Interviewer: A cysteine, one of a closely spaced pair, marks the site on our target, the copper chaperone CopZ from an unclassified Candidatus Accumulibacter.

The target sequence is: MEKLLINVSGMSCQGCVRSVTAALTAVAGVAQVEVSLPSGQAAIRCDPSLVSVARLTEAIEAAGFEARPAV

The starting minibinder, of 91 residues, is: SRLMAEELFERFAAARGSEKKRQELVDYFIETGLKDKFLRAVLKEWGEYYREADFAEIKTDQQLMNLLMPAYNKLRKNREKMIRFLMEVLQ

Co-folded model of the target and the binder:
């Protein structure tokens, strides 16, 4: 399991947080998601053989938000 | 009407690339009284994620923009679904 950090733009409420959380959790190989509204970061624990940063950013963008890897 | 929804869809599309146009879109929703109708449409479409209590904290133009633009971004690839959503907002 690896931990990935992604910066997420455009979240203003807990509904946004729940939407991003659900989108990331639905990605195969994602085990744990924490989304922080104050920092605008998503912390994702995932299986690196199944999950890429690009796949995660695609999921966040499909949920309507902008995503940029923190690293 | 559908024609009005199509015109509003074009305003969302233009706002995606321009901060000035995003502000104009927010102003339009506030001035025409569409803010509350938009928020109710969001609850109807995405009620699994959004609650009325979440909207009590939407007080600034930037916060409203951060709901308008993600809604557009979620729906923009399915024009008919976006038009139906906007028709709901406009009724």
């Amino acid at each position: 399991m690896e931990k990935l950090l992604i910066n997420v733009s455009g979240m203003s409420c807990q509904g946004c947080v729940r939407s991003v959380t659900a989108a990331l959790t639905a990605v195969a190989g994602v085990a744990q998601v924490e989304v922080s509204l104050p920092s605008g970061q998503a912390a994702i624990r995932c299986d690196p053989s199944l999950v890429s940063v690009a796949r995660l950013t695609e999921a966040i963008e499909a949920a309507g938000f902008e995503a940029r890897p923190a690293v | 009407s559908r024609l009005m929804a199509e015109e509003l869809f074009e305003r969302f599309a233009a706002a995606r690339g321009s901060e000035k146009k995003r502000q104009e879109l927010v102003d339009y929703f506030i001035e025409t009284g569409l803010k509350d109708k938009f928020l109710r449409a969001v609850l109807k479409e995405w009620g699994e994620y959004y609650r009325e209590a979440d909207f009590a904290e939407i007080k600034t133009d930037q916060q409203l923009m951060n709901l308008l633009m993600p809604a557009y971004n979620k729906l923009r690839k399915n024009r008919e679904k976006m038009i139906r959503f906007l028709m709901e907002v406009l009724q």

How do they meet?

Designer: Every structure and binding outcome here is computed, not measured. Binder Tyr50 and Asp54 lie against that cysteine, target Cys13, and Asp54 forms a salt bridge with target Arg18. The binder's fifth helix runs past target Ser12, Phe65 and Ala63. Each mutant is built from, and compared with, the best design so far, the template.

Interviewer: Does Tyr50Ile+Lys74Tyr leave affinity intact?

Designer: No, predicted affinity drops sharply. Binder loop residue Tyr50 covers target Cys13, Gly15 and Cys16, while Lys74, on the fifth helix, hydrogen-bonds to target Ser19. The mutant has no reliable pose, and either replacement could be responsible.

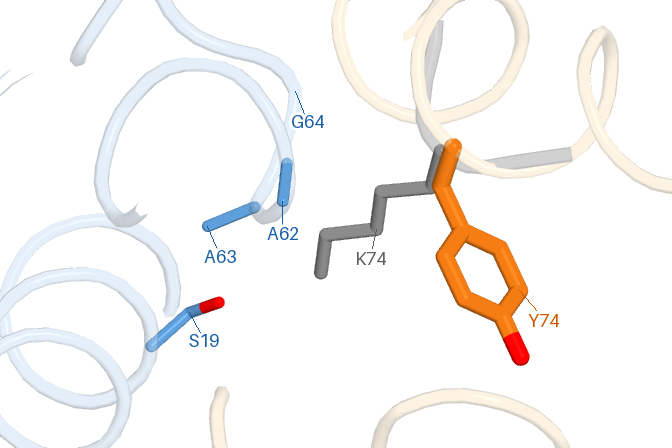
Lys74Tyr overlaid on the template's pose, old side chain gray and new orange, with target residues including Ser19 and Ala63 blue. These views use one predicted model apiece and draw its polar contacts as dashes; some don't hold up in repeat predictions, and the text doesn't count them.

Interviewer: Which binds more strongly, Trp46Phe+Arg51Thr or the template?

Designer: The template, by prediction. Binder Trp46 makes no steady target contact, and Arg51 rests against target Arg18 despite their like charges. Threonine should remove that repulsion, yet the mutant's placement is uncertain.

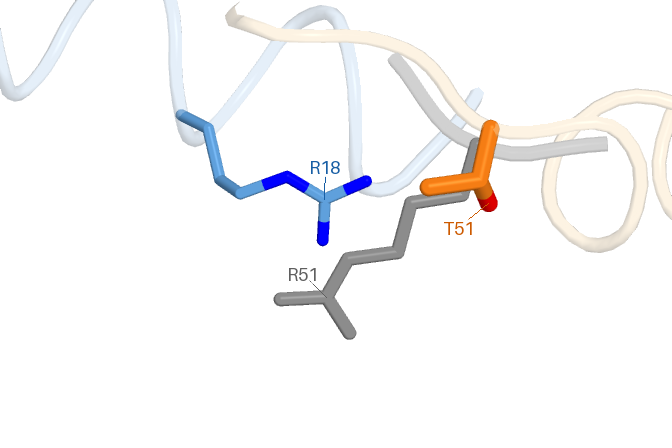
Arg51Thr beside target Arg18.

Interviewer: Is Ile58Asn+Lys74Ile better, worse or equivalent?

Designer: A much worse predicted binder, with no dependable pose. Asparagine makes the loop residue touching target Ser12 polar, and isoleucine cannot supply Lys74's hydrogen bond to target Ser19. Either may matter.

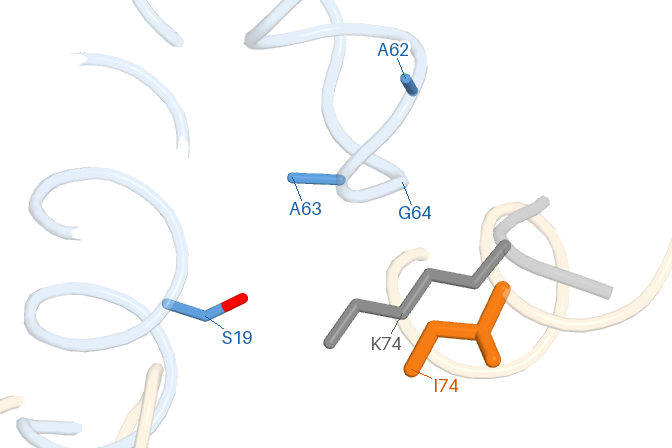
Lys74Ile overlaid on the template's pose, near target Ser19 and Ala63.

Interviewer: Does Tyr49His+Arg51Leu hurt or help?

Designer: It hurts modelled binding. Binder loop residue Tyr49 lies across target Arg18, Ser19 and Ala22. Histidine may cover them less well, but Arg51 changes too, and the new contacts are unresolved.

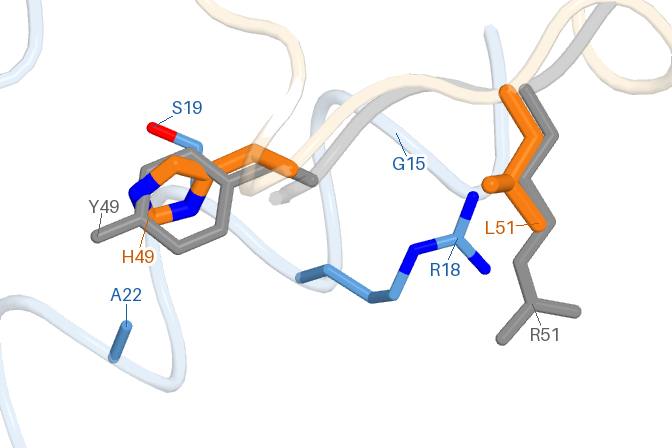
Tyr49His+Arg51Leu with target Arg18, Ser19 and Ala22.

Interviewer: Would Gln62Leu+Lys74Leu lose grip?

Designer: Yes, its grip is expected to loosen, and no clear pose emerges. Binder Gln62 only grazes target Ser12, so losing Lys74's polar tip is a plausible, unproven cause.

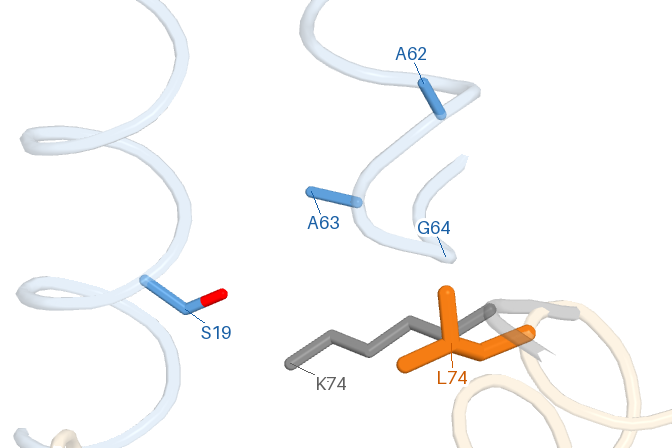
Lys74Leu near target Ser19 and Ala63.

Interviewer: Is Asp27Asn+Gln63Asp an upgrade or a downgrade?

Designer: A predicted upgrade, and it becomes the template. On the fifth helix, Gln63 simply touches target Ser12, whereas Asp63 also hydrogen-bonds to it; a carboxylate suits a serine. Binder Glu57 gains a hydrogen bond to target Gln14's backbone. Position 27, in the second helix, has no steady target contact, though it may contribute indirectly.

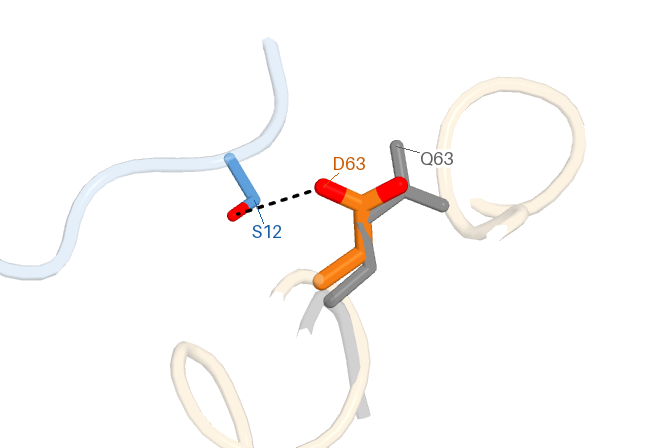
Gln63Asp beside target Ser12.

Interviewer: Does affinity survive Tyr50Asn+Asp54Glu?

Designer: No, computed affinity falls steeply, with no trustworthy pose. Asparagine removes the ring covering the target's cysteines. Asp54, on the fourth helix, bonds to both target Arg18 and target Gly15's backbone; glutamate keeps the charge but may be too long.

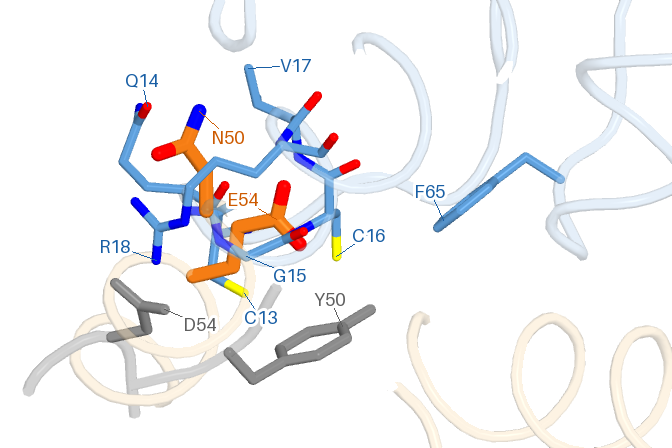
Tyr50Asn+Asp54Glu overlaid on the template's pose, near target Cys13, Cys16 and Arg18.

Interviewer: How does Arg51Pro+Asp54Leu rank against the template?

Designer: The template is predicted to bind far more strongly. Leucine can form neither Asp54's salt bridge nor its hydrogen bond, and proline may distort the binder's loop. The mutant cannot be placed reliably.

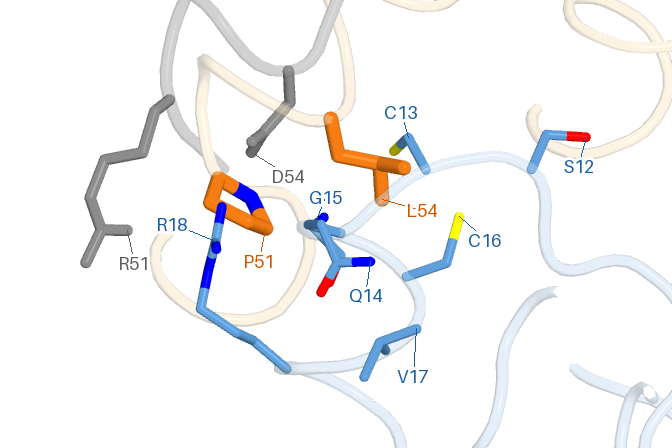
Arg51Pro+Asp54Leu overlaid on the template's pose, near target Gly15 and Arg18.

Interviewer: How do you evaluate Arg51Lys+Asn66Trp?

Designer: A worse binder, as modelled. On the fifth helix, Trp66 still touches target Gly10 but lacks Asn66's hydrogen bond to target Ser12, which binder Asp63 also releases. Lys51 hardly reaches target Arg18. A new bond from Lys74 to target Ala63's backbone apparently cannot compensate.

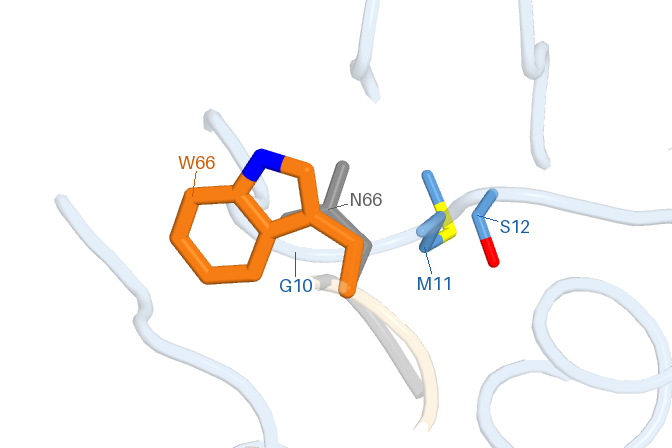
Asn66Trp with target Gly10, Met11 and Ser12.

Interviewer: Does Tyr49Gln+Asn66Asp help or hurt?

Designer: It hurts predicted binding badly, leaving the pose uncertain. Glutamine gives up the aromatic ring along the target's helix, and aspartate adds negative charge near binder Asp63. Either could be costly.

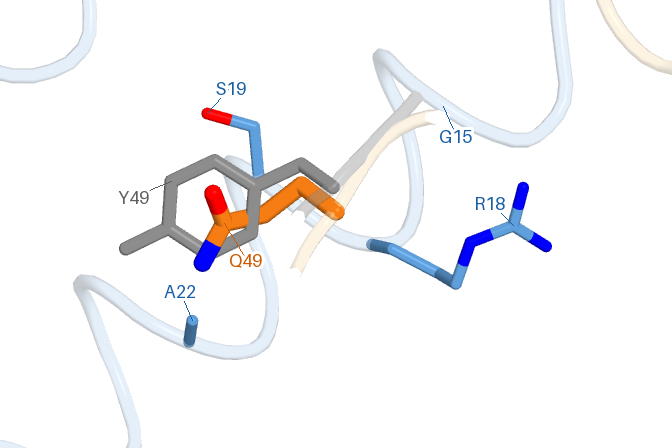
Tyr49Gln with target Arg18, Ser19 and Ala22.

Interviewer: Would Arg51Met+Asn66Ser loosen the binder's hold?

Designer: Yes, the modelled hold loosens. Met51 only brushes target Arg18. Ser66 stays against target Gly10, but neither it nor Asp63 now hydrogen-bonds to target Ser12, which may contribute.

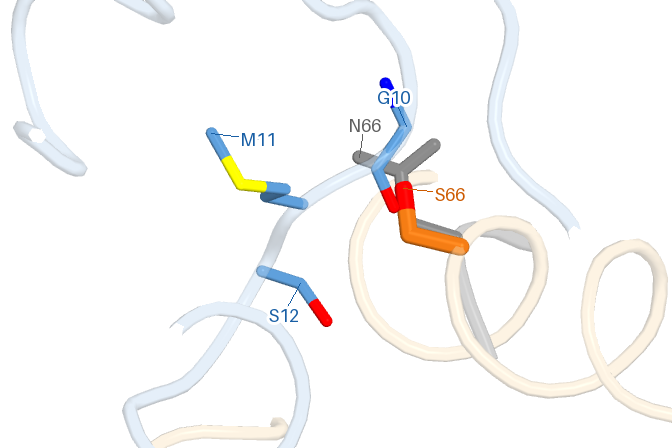
Asn66Ser with target Gly10, Met11 and Ser12.

Interviewer: Upgrade or downgrade for Leu34Lys+Pro70Val?

Designer: A large predicted upgrade, and the new template. Pro70 touches target Gly64 and Phe65; Val70 keeps just Phe65. Binder Ile58 now reaches target Cys13, and Lys74 hydrogen-bonds to target Ala63's backbone, although Asp63 and Asn66 lose their bonds to target Ser12. Valine restores the backbone NH that proline lacks, perhaps letting the fifth helix settle differently. Position 34, in the third helix, has no steady target contact, but its share cannot be separated.

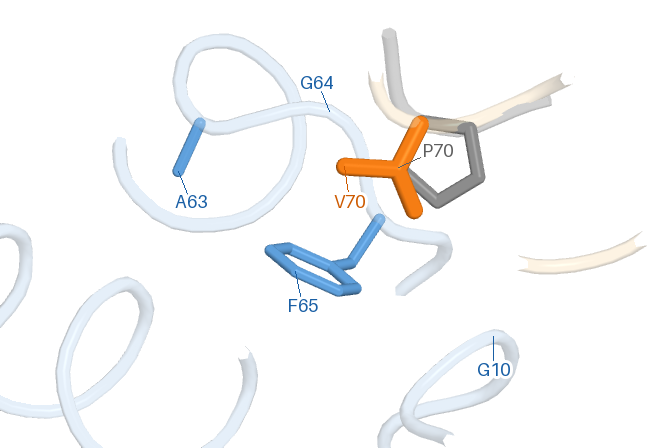
Pro70Val near target Gly64 and Phe65.

Interviewer: Does Val70Ala+Lys74Glu preserve affinity?

Designer: No, predicted affinity plunges. Ala70 still touches target Phe65, but Glu74 loses the hydrogen bonds to target Ser19 and Ala63, and binder Asn73 loses its bond to target Gly64. This spot probably wants a hydrogen-bond donor.

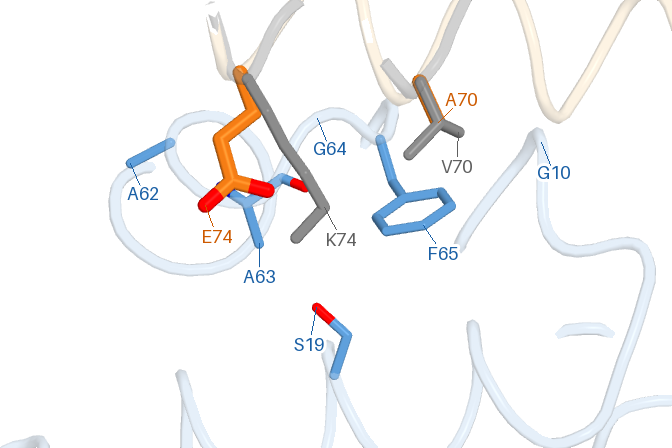
Val70Ala+Lys74Glu with target Ser19, Ala63 and Phe65.

Interviewer: Which is stronger, Asn66Leu+Lys74Met or the template?

Designer: The template has the stronger computed binding. Leu66 adds contact with target Ser12. Met74 stays against target Ala63 but loses lysine's hydrogen bonds, suggesting that a long side chain alone is insufficient.

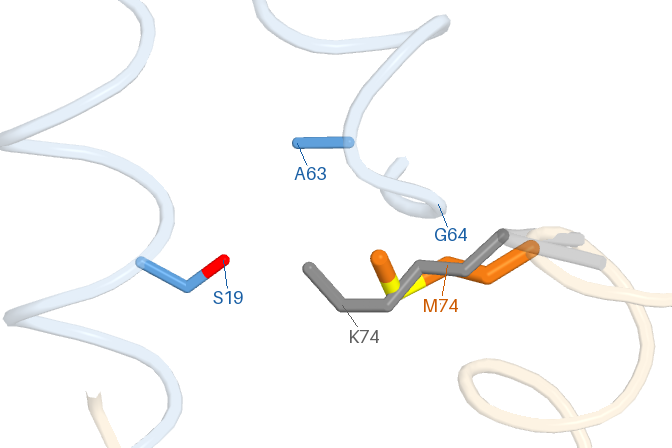
Lys74Met with target Ser19, Ala63 and Gly64.

Interviewer: Is Glu57Arg+Asp63Pro better, worse or the same?

Designer: Far worse in the predictions, with no settled pose. Glu57, on the fourth helix, touches target Cys13 and bonds to target Gln14's backbone; arginine reverses its charge. Asp63 scarcely meets the target, but proline could disrupt its helix.

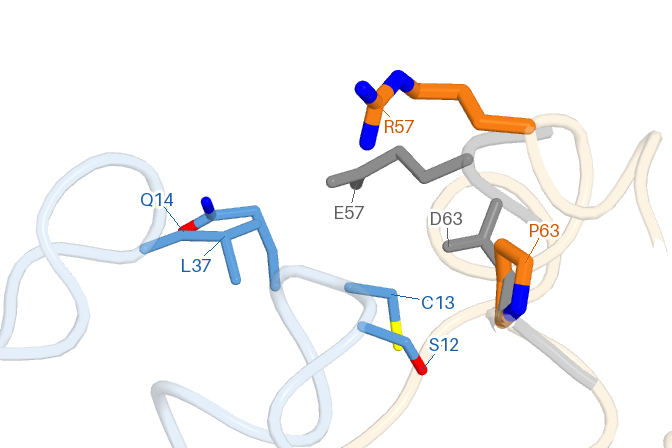
Glu57Arg+Asp63Pro overlaid on the template's pose, near target Ser12, Cys13 and Gln14.

Interviewer: Does Tyr50Phe+Val70Ala hurt or help?

Designer: It hurts expected binding. Phe50 still covers the target's cysteines, Ala70 still meets target Phe65, and hydrogen bonds to target Ser12 return. The contacts don't explain this decline.

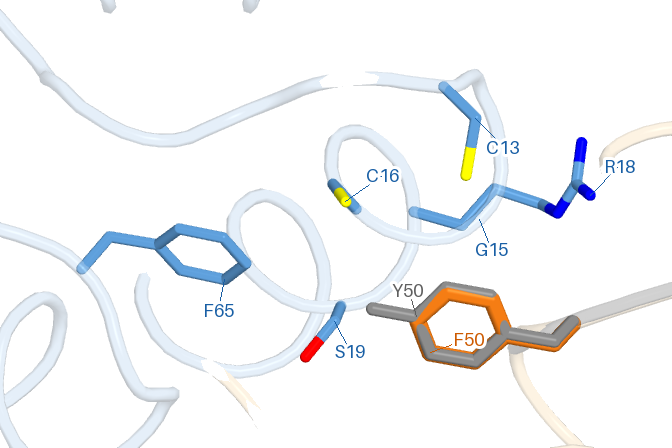
Tyr50Phe with target Cys13, Gly15 and Cys16.

Interviewer: Would Tyr49Leu+Leu67Asn lose grip?

Designer: Yes, its predicted grip loosens greatly. Leu49 keeps the backbone hydrogen bond to target Arg18 but misses target Ala22. Position 67 only skims the target either way, yet binder Tyr50 loses target Cys16, and Ile58 loses target Ser12 and Cys13. Polar Asn67 may unsettle the binder's own packing.

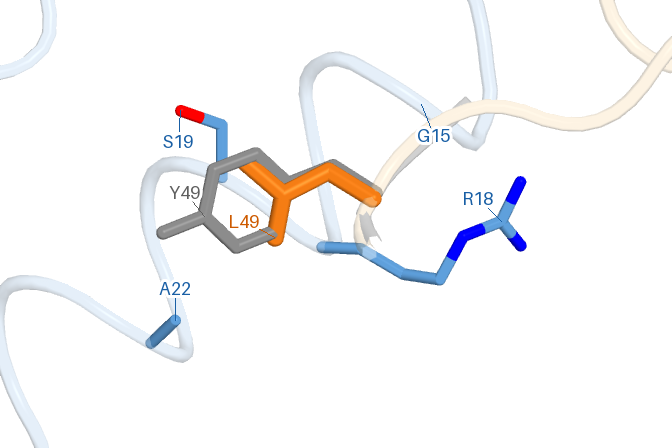
Tyr49Leu with target Arg18, Ser19 and Ala22.

Interviewer: Is Glu57Tyr+Asn66Tyr an upgrade or a downgrade?

Designer: A large predicted downgrade, without a convincing pose. Bulky rings replace the binder residues touching target Cys13 and Gly10, possibly crowding that loop and sacrificing the bond to target Gln14.

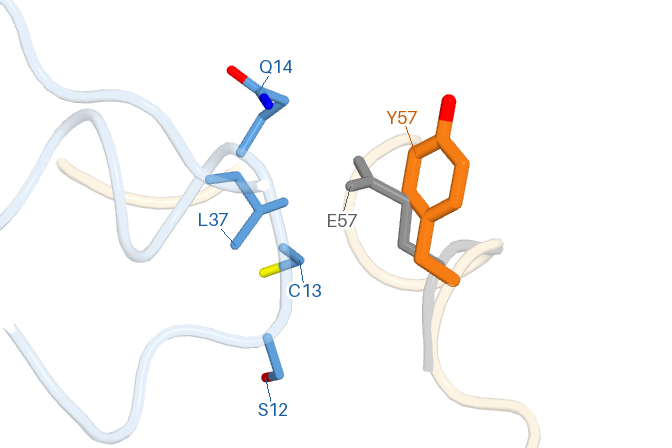
Glu57Tyr overlaid on the template's pose, near target Cys13, Gln14 and Leu37.

Interviewer: Which design is best overall?

Designer: The one carrying Asp27Asn+Leu34Lys+Gln63Asp+Pro70Val. Its predicted binding far exceeds the starting design's, and its interface is modelled with confidence.

Its sequence is: SRLMAEELFERFAAARGSEKKRQELVNYFIETGKKDKFLRAVLKEWGEYYREADFAEIKTDQDLMNLLMVAYNKLRKNREKMIRFLMEVLQ

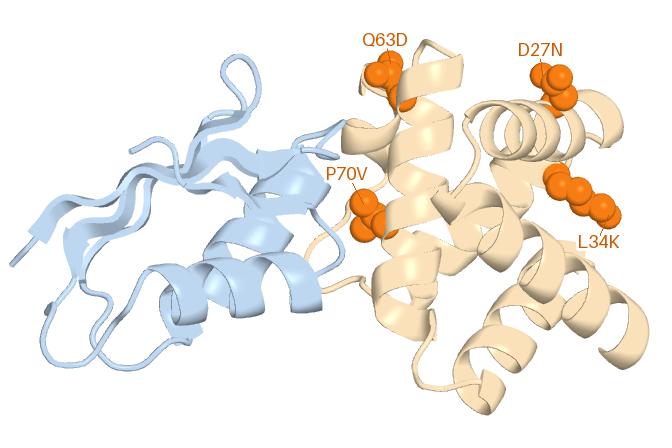
The final complex, target pale blue and binder pale orange, with side chains that differ from the start as orange spheres.

Interviewer: What does this target want from a binder?

Designer: The predictions favor tyrosines at binder positions 49 and 50, covering the target's helix and cysteines, with Ile58 also against target Cys13. They favor acidic Asp54 and Glu57 bonding to the nearby target backbone, with Asp54 also pairing with target Arg18. On the fifth helix, they favor Asn66 against target Gly10, hydrophobic Val70 against target Phe65, and Lys74 donating hydrogen bonds to target Ser19 and Ala63. Asp63 arrives with an improvement, though bonds to target Ser12 appear dispensable.

They argue against smaller side chains at 49 or 50, bulky rings at 57 or 66, prolines in the fifth helix, and replacing Arg51, Asp54 or Lys74. Because the replacements come in pairs, each preference for a single position remains an inference.